# Antibody swaps against a NIPSNAP domain-containing protein

The target is a NIPSNAP domain-containing protein from Actinomycetes.

Target sequence: MYYEIRRYRTRPGRREEWVRYMEDVVLPFQTSLGMDVTASFTDEEDEDGYVWIRRFEDEAHGKALYEAVYEHDRWKNEIGPAVHGLLLVEESVVTRVTPTPASPLR

Starting antibody Fv, numbered sequentially along each of its heavy and light chains: VH: QITLKESGPTLVKPTQTLTLTCTFSGFYRGYDVMGVSWIRQPPGKALEWLALIIGDYEKYNNPSLKSRLTVTKDTSKNQVVLTMTNMDPVDTATYYCARKGNGKYLAYWGQGTLVTVSS VL: DIQMTQSPSSLSTSVGDRVTITCRASQGISNYFAWYQQKPGKAPKLLIYEATSLQSGVASRFSGSGSGTDFTFTISSLQPEDVATYFCQQYYGDHKTFGQGTKLEIK

Modelled complex:
């Protein structure tokens, strides 16, 4: 079991639009395919910053979910292009983390 | 450890199509948002950027080679494929794949593969 | 496209000397700029990203400065293991161009 902490940067001035699209389209789509989304946040110091967290059971589970989401026709033809239109995708930072023994999130 | 490895033919005849595969070690969680670049270097010469693919949708090619290059990504196999048509002896070079680390541009490079174009 | 003009093309100097290499971009690129070291027969190694940020594990004698169009790479005191070719790269534009390289040798 591990988490991904995903830090995104939106195109200038597009964060409010990104949050709406993320919550109306991206999150429902990914959760419908089994993605376990832990949390989402806006960055208080970077007006274009967005952070969200996903949980995975193991390597095999993570690989299966990535394939189910990112090889899905709806992602390829609709959601992926929209995400790339709102985010500076190449500026994204993804950190894989494991809970410490006393972590409230396990 | 994150590693990249180029694979494909080391000898190609003029006019043939070159296909190179870049394979990442293990499953990398961030590859869906990370750019993967192809770069080449003729023997004894400067690095030349060829192409970039970001998340399957953003594809950028060196304008002088644009009609000859295709870059694709196979998410399920951790692979990026470069196809270059109409090879010529001047295309003889070491070909690298590279990608950024979190916030760090082109932090990870493959070892490179020498492709020789001759009759 | 954004062209990177790197100078000098080659440099021969002594151990302990200060080395300076420059790159100029044909238009403003902010800090979307990197320096690489390449030793013979090896892949390039990232030294500096975001124009001034030192990559982990890179010796403190290496530094980068500049923003916008004019960028400078410095080795404060040249060591024998620093013999290599050095490349700059911009990653601001769609075409992520490299400089022509600077071959650094010891006299």

All structures and binding outcomes here are computed predictions, and none has been measured.

## The target's strands and the patch around its E90

Trial 1. Heavy D32 forms a salt bridge with target R6, and both touches and hydrogen-bonds to target Y70. Is binding preserved in the heavy D32→S variant?

Result: No, predicted binding is greatly reduced, and the swap is dropped. No reliable pose emerges, possibly because serine lacks the charge to pair with the arginine.

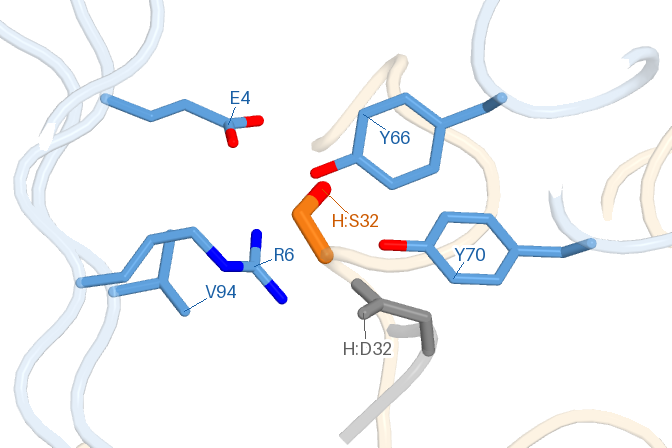
Heavy D32→S laid onto the earlier pose, with the old side chain gray, the new one orange, and target E4, R6, Y66, Y70 and V94 blue. Each close-up shows one of several predicted models, with close polar atoms joined by dashes; the text follows the consensus of the predictions, so the two can differ.

Trial 2. Heavy I54 rests against target V89 and E90, while heavy N102 touches target V93 and hydrogen-bonds to the backbone of V94. Should heavy I54→Q with N102→V go into the affinity-maturation round?

Result: No; the pair is predicted to undermine binding severely. The antibody's placement becomes uncertain. Lost hydrophobic packing, a lost hydrogen bond or both could be responsible.

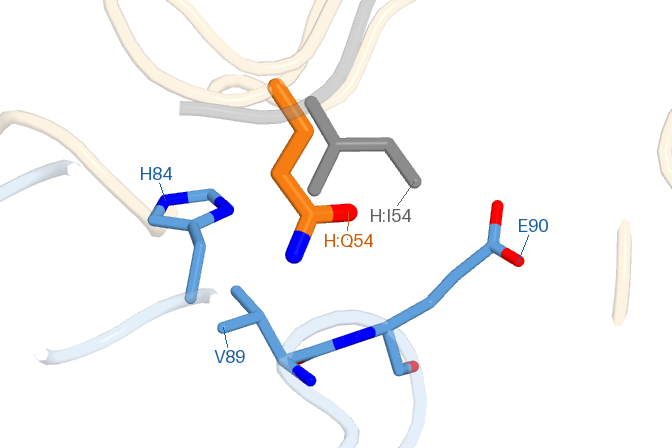
Heavy I54→Q laid onto the earlier pose, with target H84, V89 and E90.

Trial 3. Heavy N102→D alone alters the contact with target V93 and V94. Is its effect on affinity positive, negative, or null?

Result: Negative, by prediction, and without a dependable pose. Aspartate keeps asparagine's shape but trades a hydrogen-bond donor for a charge, which may suit this strand poorly.

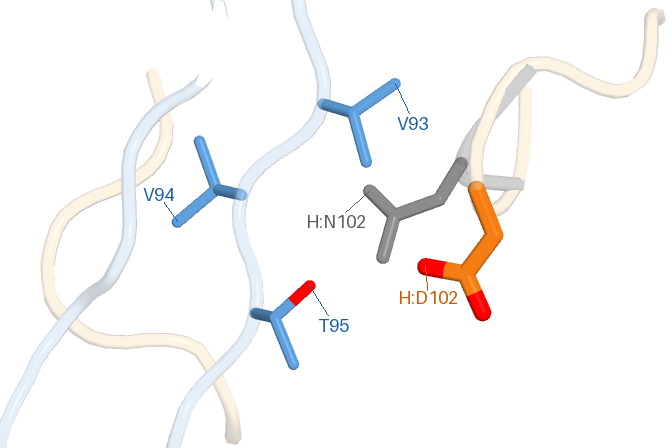
Heavy N102→D laid onto the earlier pose, with target V93, V94 and T95.

Trial 4. Heavy I54 lies against target V89 and E90, and heavy Y105 only grazes that glutamate. If heavy I54→K and Y105→W were the only differences from the best design so far, would binding remain the same?

Result: No, it is expected to decrease sharply. The model finds no convincing arrangement. A charge beside the target's valine may be costly, or tryptophan may be too bulky.

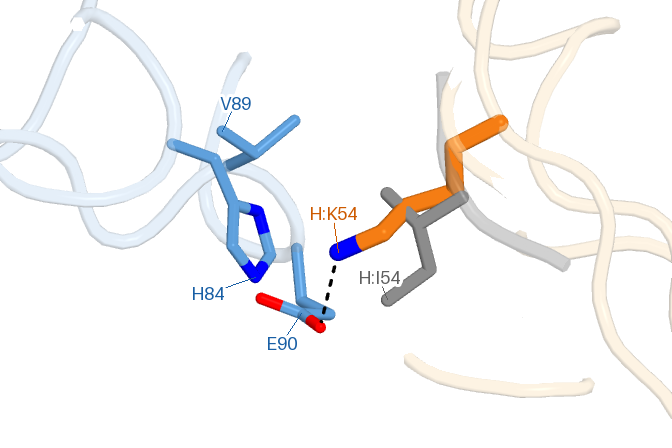
Heavy I54→K, with target H84, V89 and E90.

## Across the three heavy-chain loops

Trial 5. Heavy R29 touches target Y2 and forms a salt bridge with E59, but sits near the like-charged target R96. Heavy E58 contacts and hydrogen-bonds to target H84. Is binding preserved with heavy R29→M and E58→Y?

Result: Yes, predicted binding is essentially preserved, though the swaps are not carried forward. Heavy M29 makes no lasting contact, and heavy Y58 just brushes target H84. The pose shifts: heavy F27 leaves target G62, K63 and Y66, while heavy Y28 meets target Y66 and heavy Y31 meets target Y70 and E71. These gains may offset the losses.

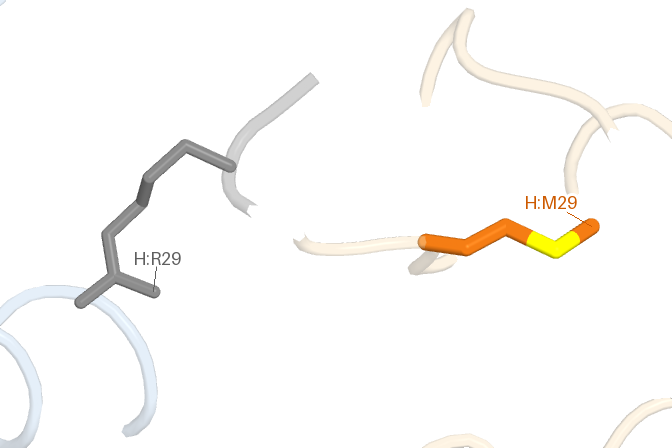
Heavy R29→M, with the old binder laid onto the new pose and no target residue near enough to draw.

Trial 6. Heavy N102, in CDR-H3, contacts target V93 and the V94 backbone. Should heavy N102→L go into affinity maturation?

Result: No; it seems to undermine binding in the model, and the pose is unresolved. Leucine might seem suited to valines, but, like aspartate, it lacks the amide that this position appears to prefer.

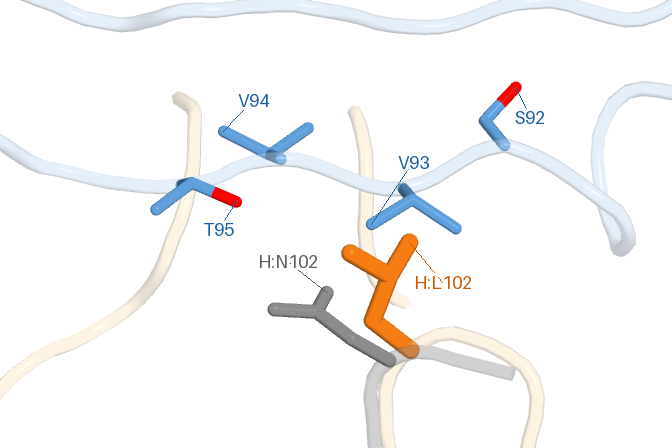
Heavy N102→L laid onto the earlier pose, with target S92, V93, V94 and T95.

Trial 7. Heavy G30 scarcely reaches target Y66 and V94, and heavy N102 bonds to that valine's backbone. Is the effect of heavy G30→L with N102→V positive, negative, or null?

Result: Strongly negative for predicted affinity, with no trustworthy pose. This fits the other losses of heavy N102, although leucine could also crowd the space that glycine leaves open.

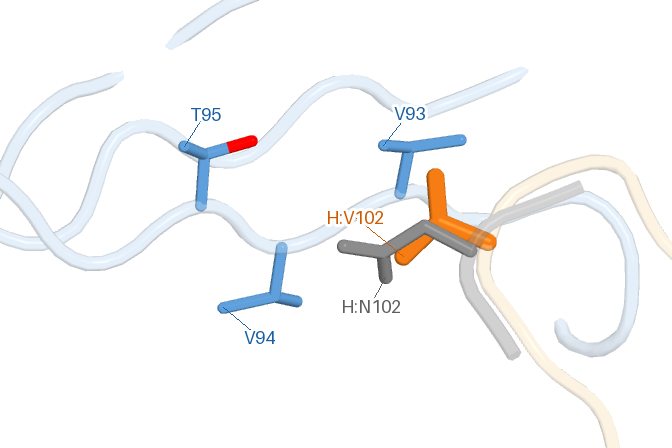
Heavy N102→V laid onto the earlier pose, with target V93, V94 and T95.

Trial 8. Heavy D32 engages target R6 and Y70, while heavy Y105 skims target E90. If heavy D32→E and Y105→F were the only changes, would binding remain the same?

Result: No, computed binding falls steeply, and the starting antibody remains the best design so far. The complex cannot be placed reliably. Glutamate keeps the charge but may be too long, though the missing tyrosine hydroxyl could also matter.

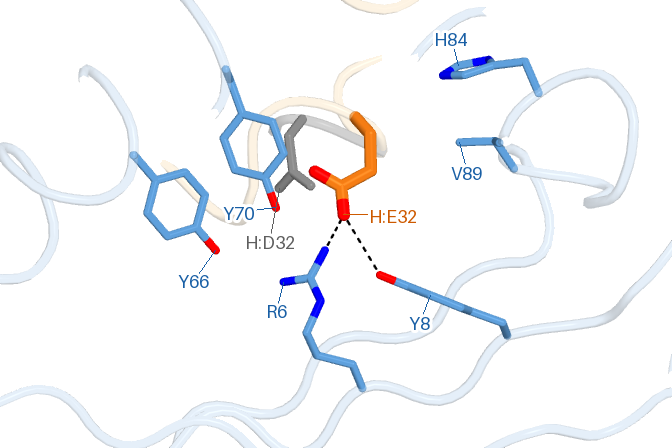
Heavy D32→E, with target R6, Y8, Y66, Y70, H84 and V89.

Trial 9. Heavy G30 makes only faint contact with target Y66 and V94, and heavy D56 sits near another negative charge, target E71. Is binding preserved with heavy G30→N and D56→Y?

Result: Preserved and improved in the prediction, so both swaps enter the best design so far. Heavy N30 hydrogen-bonds to target Y66 and rests on V94. Heavy Y56 lies against target Y70, bonding to its backbone and to E71. Heavy Y31 and K100 gain hydrogen bonds to the backbones of target Y66 and S92, respectively, while heavy F27 leaves target G62. Filling a gap and replacing repulsion with aromatic and polar contacts may both help; their shares cannot be separated.

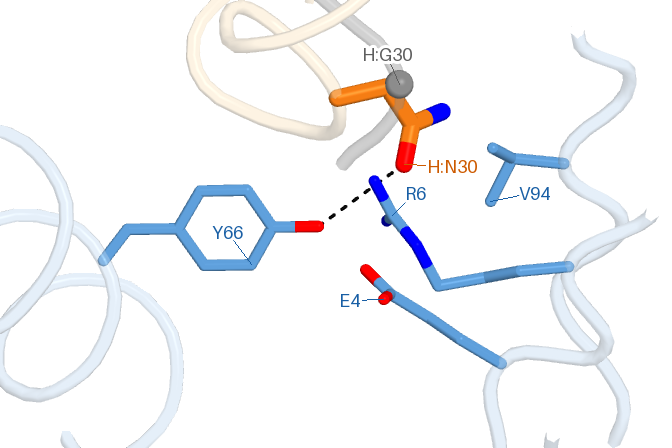
Heavy G30→N, with target E4, R6, Y66 and V94.

## Heavy CDR-H1 and the flanks of CDR-H2

Trial 10. Heavy D32 pairs with target R6 and touches Y70, while heavy L52 leans on target E90. Should heavy D32→M with L52→R go into affinity maturation?

Result: No; modelled binding is much weaker, and no clear pose forms. Methionine cannot keep the salt bridge, and arginine may fit poorly in leucine's place despite the nearby acid.

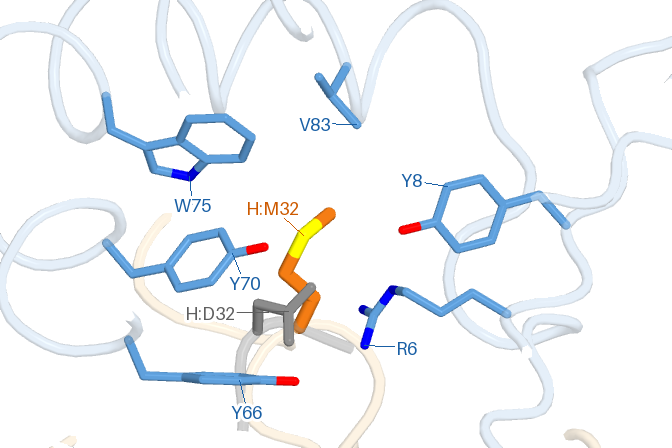
Heavy D32→M, with target R6, Y8, Y66, Y70, W75 and V83.

Trial 11. Heavy Y60 has no consistent contact with the target. Is the effect of heavy Y60→G on affinity positive, negative, or null?

Result: Positive, as computed, and the swap joins the best design so far. Glycine makes no stable contact either. Elsewhere, hydrogen bonds form from heavy Y31 to target E71 and from heavy D32 to target Y70, and heavy I54 reaches target H84. Heavy E58 loses that histidine, and heavy Y56 stops packing against target Y70. The loop may settle differently, but no direct contact explains the gain.

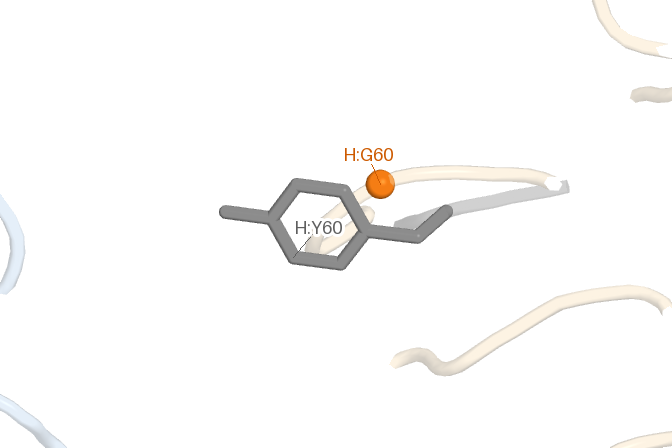
Heavy Y60→G, with no target residue near enough to draw.

## Along the target's helices

Trial 12. Heavy Y31 lies against target Y66, Y70 and E71, hydrogen-bonding to the glutamate. Heavy Y57 covers target G80, P81 and H84 and bonds to the K76 backbone. If heavy Y31→F and Y57→F were the only differences from the best design so far, would binding remain the same?

Result: Yes, it is predicted to stay about the same, and the swaps are not adopted. Both hydrogen bonds disappear, as does one from heavy K100 to the target E90 backbone. The rings keep most of their packing, which suggests that they matter more than the hydroxyls.

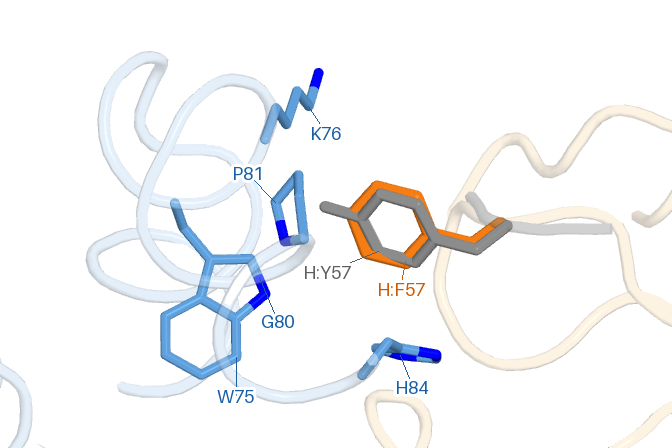
Heavy Y57→F, with target W75, K76, G80, P81 and H84.

Trial 13. Heavy R29 pairs with target E59 and lies against R96, while heavy Y57 spans target K76, G80, P81 and H84. Is binding preserved with heavy R29→W and Y57→S?

Result: No, predicted binding is greatly reduced. Heavy W29 merely grazes target K63 and Y66, and heavy S57 hardly reaches target H84. A new hydrogen bond from light Y32 to target E91 apparently cannot compensate. Since trial 5 tolerates losing heavy R29, the missing ring is the likelier cause, though neither swap is tested alone.

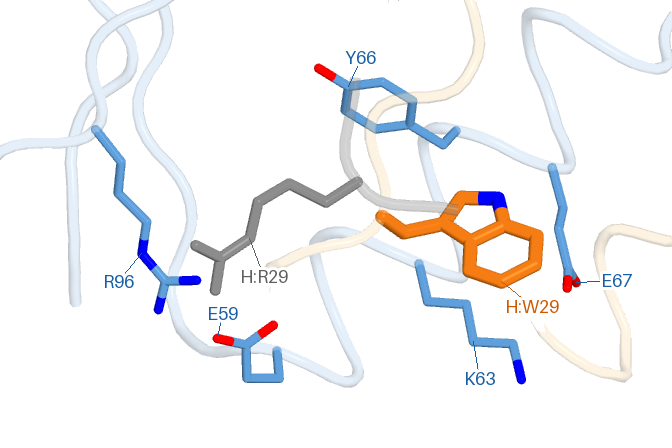
Heavy R29→W, with target E59, K63, Y66, E67 and R96.

Trial 14. Heavy Y56 presses against target E71 and K76 and hydrogen-bonds to the former. Should heavy Y56→S go into affinity maturation?

Result: No; it is expected to weaken binding. Serine keeps only a glancing contact with target K76, and is probably too short to supply the packing or reach the glutamate.

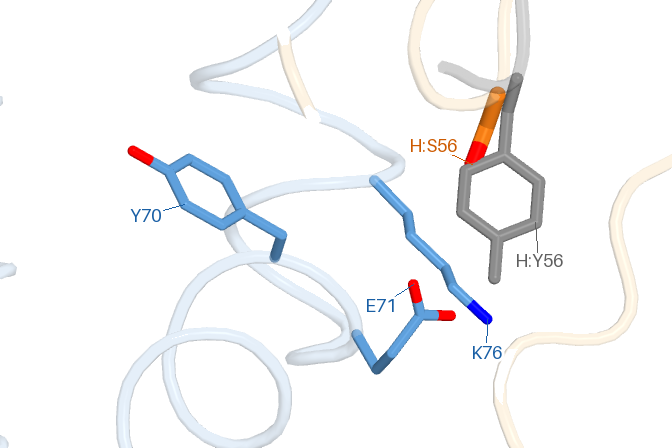
Heavy Y56→S, with target Y70, E71 and K76.

Trial 15. Heavy V33 sits against target V89 and S92, and heavy Y56 against target E71 and K76. Is the effect of heavy V33→I with Y56→R positive, negative, or null?

Result: Negative for predicted affinity, so neither is kept. Heavy I33 adds contact with target V94. Heavy R56 forms a salt bridge with target E71, bonds to the Y70 backbone and touches K76. However, heavy Y31 and D32 lose their hydrogen bonds to target E71 and Y70, respectively, which may outweigh the gains.

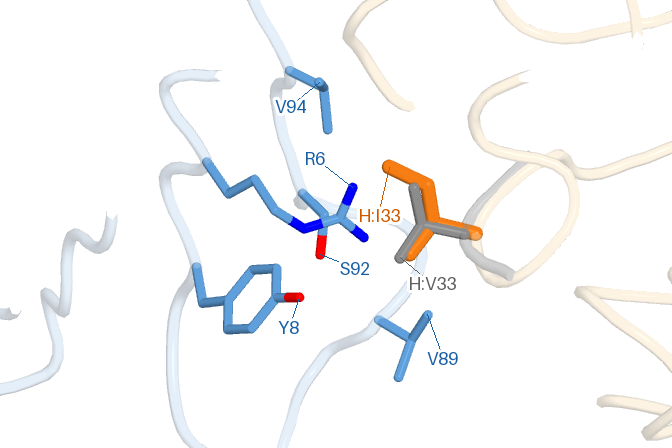
Heavy V33→I, with target R6, Y8, V89, S92 and V94.

## The whole interface

The best design overall carries heavy G30→N, D56→Y and Y60→G. It is predicted to bind far better than the starting antibody, with moderate confidence in the modelled interface.

Final sequence: VH: QITLKESGPTLVKPTQTLTLTCTFSGFYRNYDVMGVSWIRQPPGKALEWLALIIGYYEKGNNPSLKSRLTVTKDTSKNQVVLTMTNMDPVDTATYYCARKGNGKYLAYWGQGTLVTVSS VL: DIQMTQSPSSLSTSVGDRVTITCRASQGISNYFAWYQQKPGKAPKLLIYEATSLQSGVASRFSGSGSGTDFTFTISSLQPEDVATYFCQQYYGDHKTFGQGTKLEIK

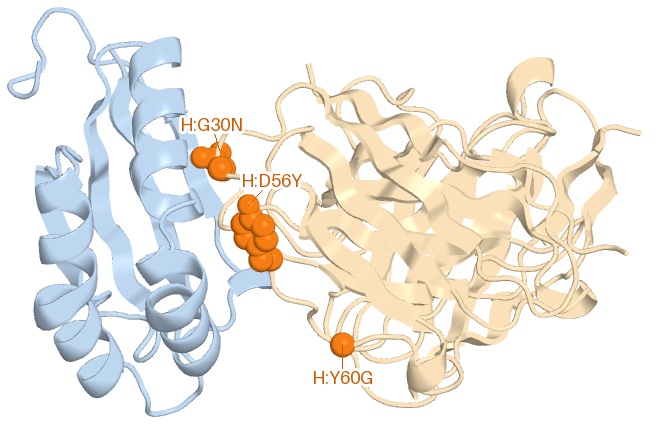
The final complex, with the target pale blue, the binder pale orange and the side chains that differ from the start as orange spheres.

The predictions favor a short acid at heavy 32, facing target R6 and Y70, and a neutral amide at heavy 102, beside target V93, although the final model no longer shows its backbone hydrogen bond. At heavy 56 they favor tyrosine against target E71 and K76, and at heavy 60 glycine over tyrosine. Single swaps support each of these.

Paired swaps suggest, less firmly, aromatic rings at heavy 31 and 57 along the helices, asparagine at heavy 30, and aliphatic side chains at heavy 33, 52 and 54 around target V89 and E90. Heavy K100 and light K96 also hold target E90, but are untested.

The predictions argue against replacing heavy D32 or N102, shrinking the rings at heavy 56 or 57, or putting long polar or positive side chains at heavy 52 or 54. Even a new salt bridge may not pay if neighboring hydrogen bonds are lost.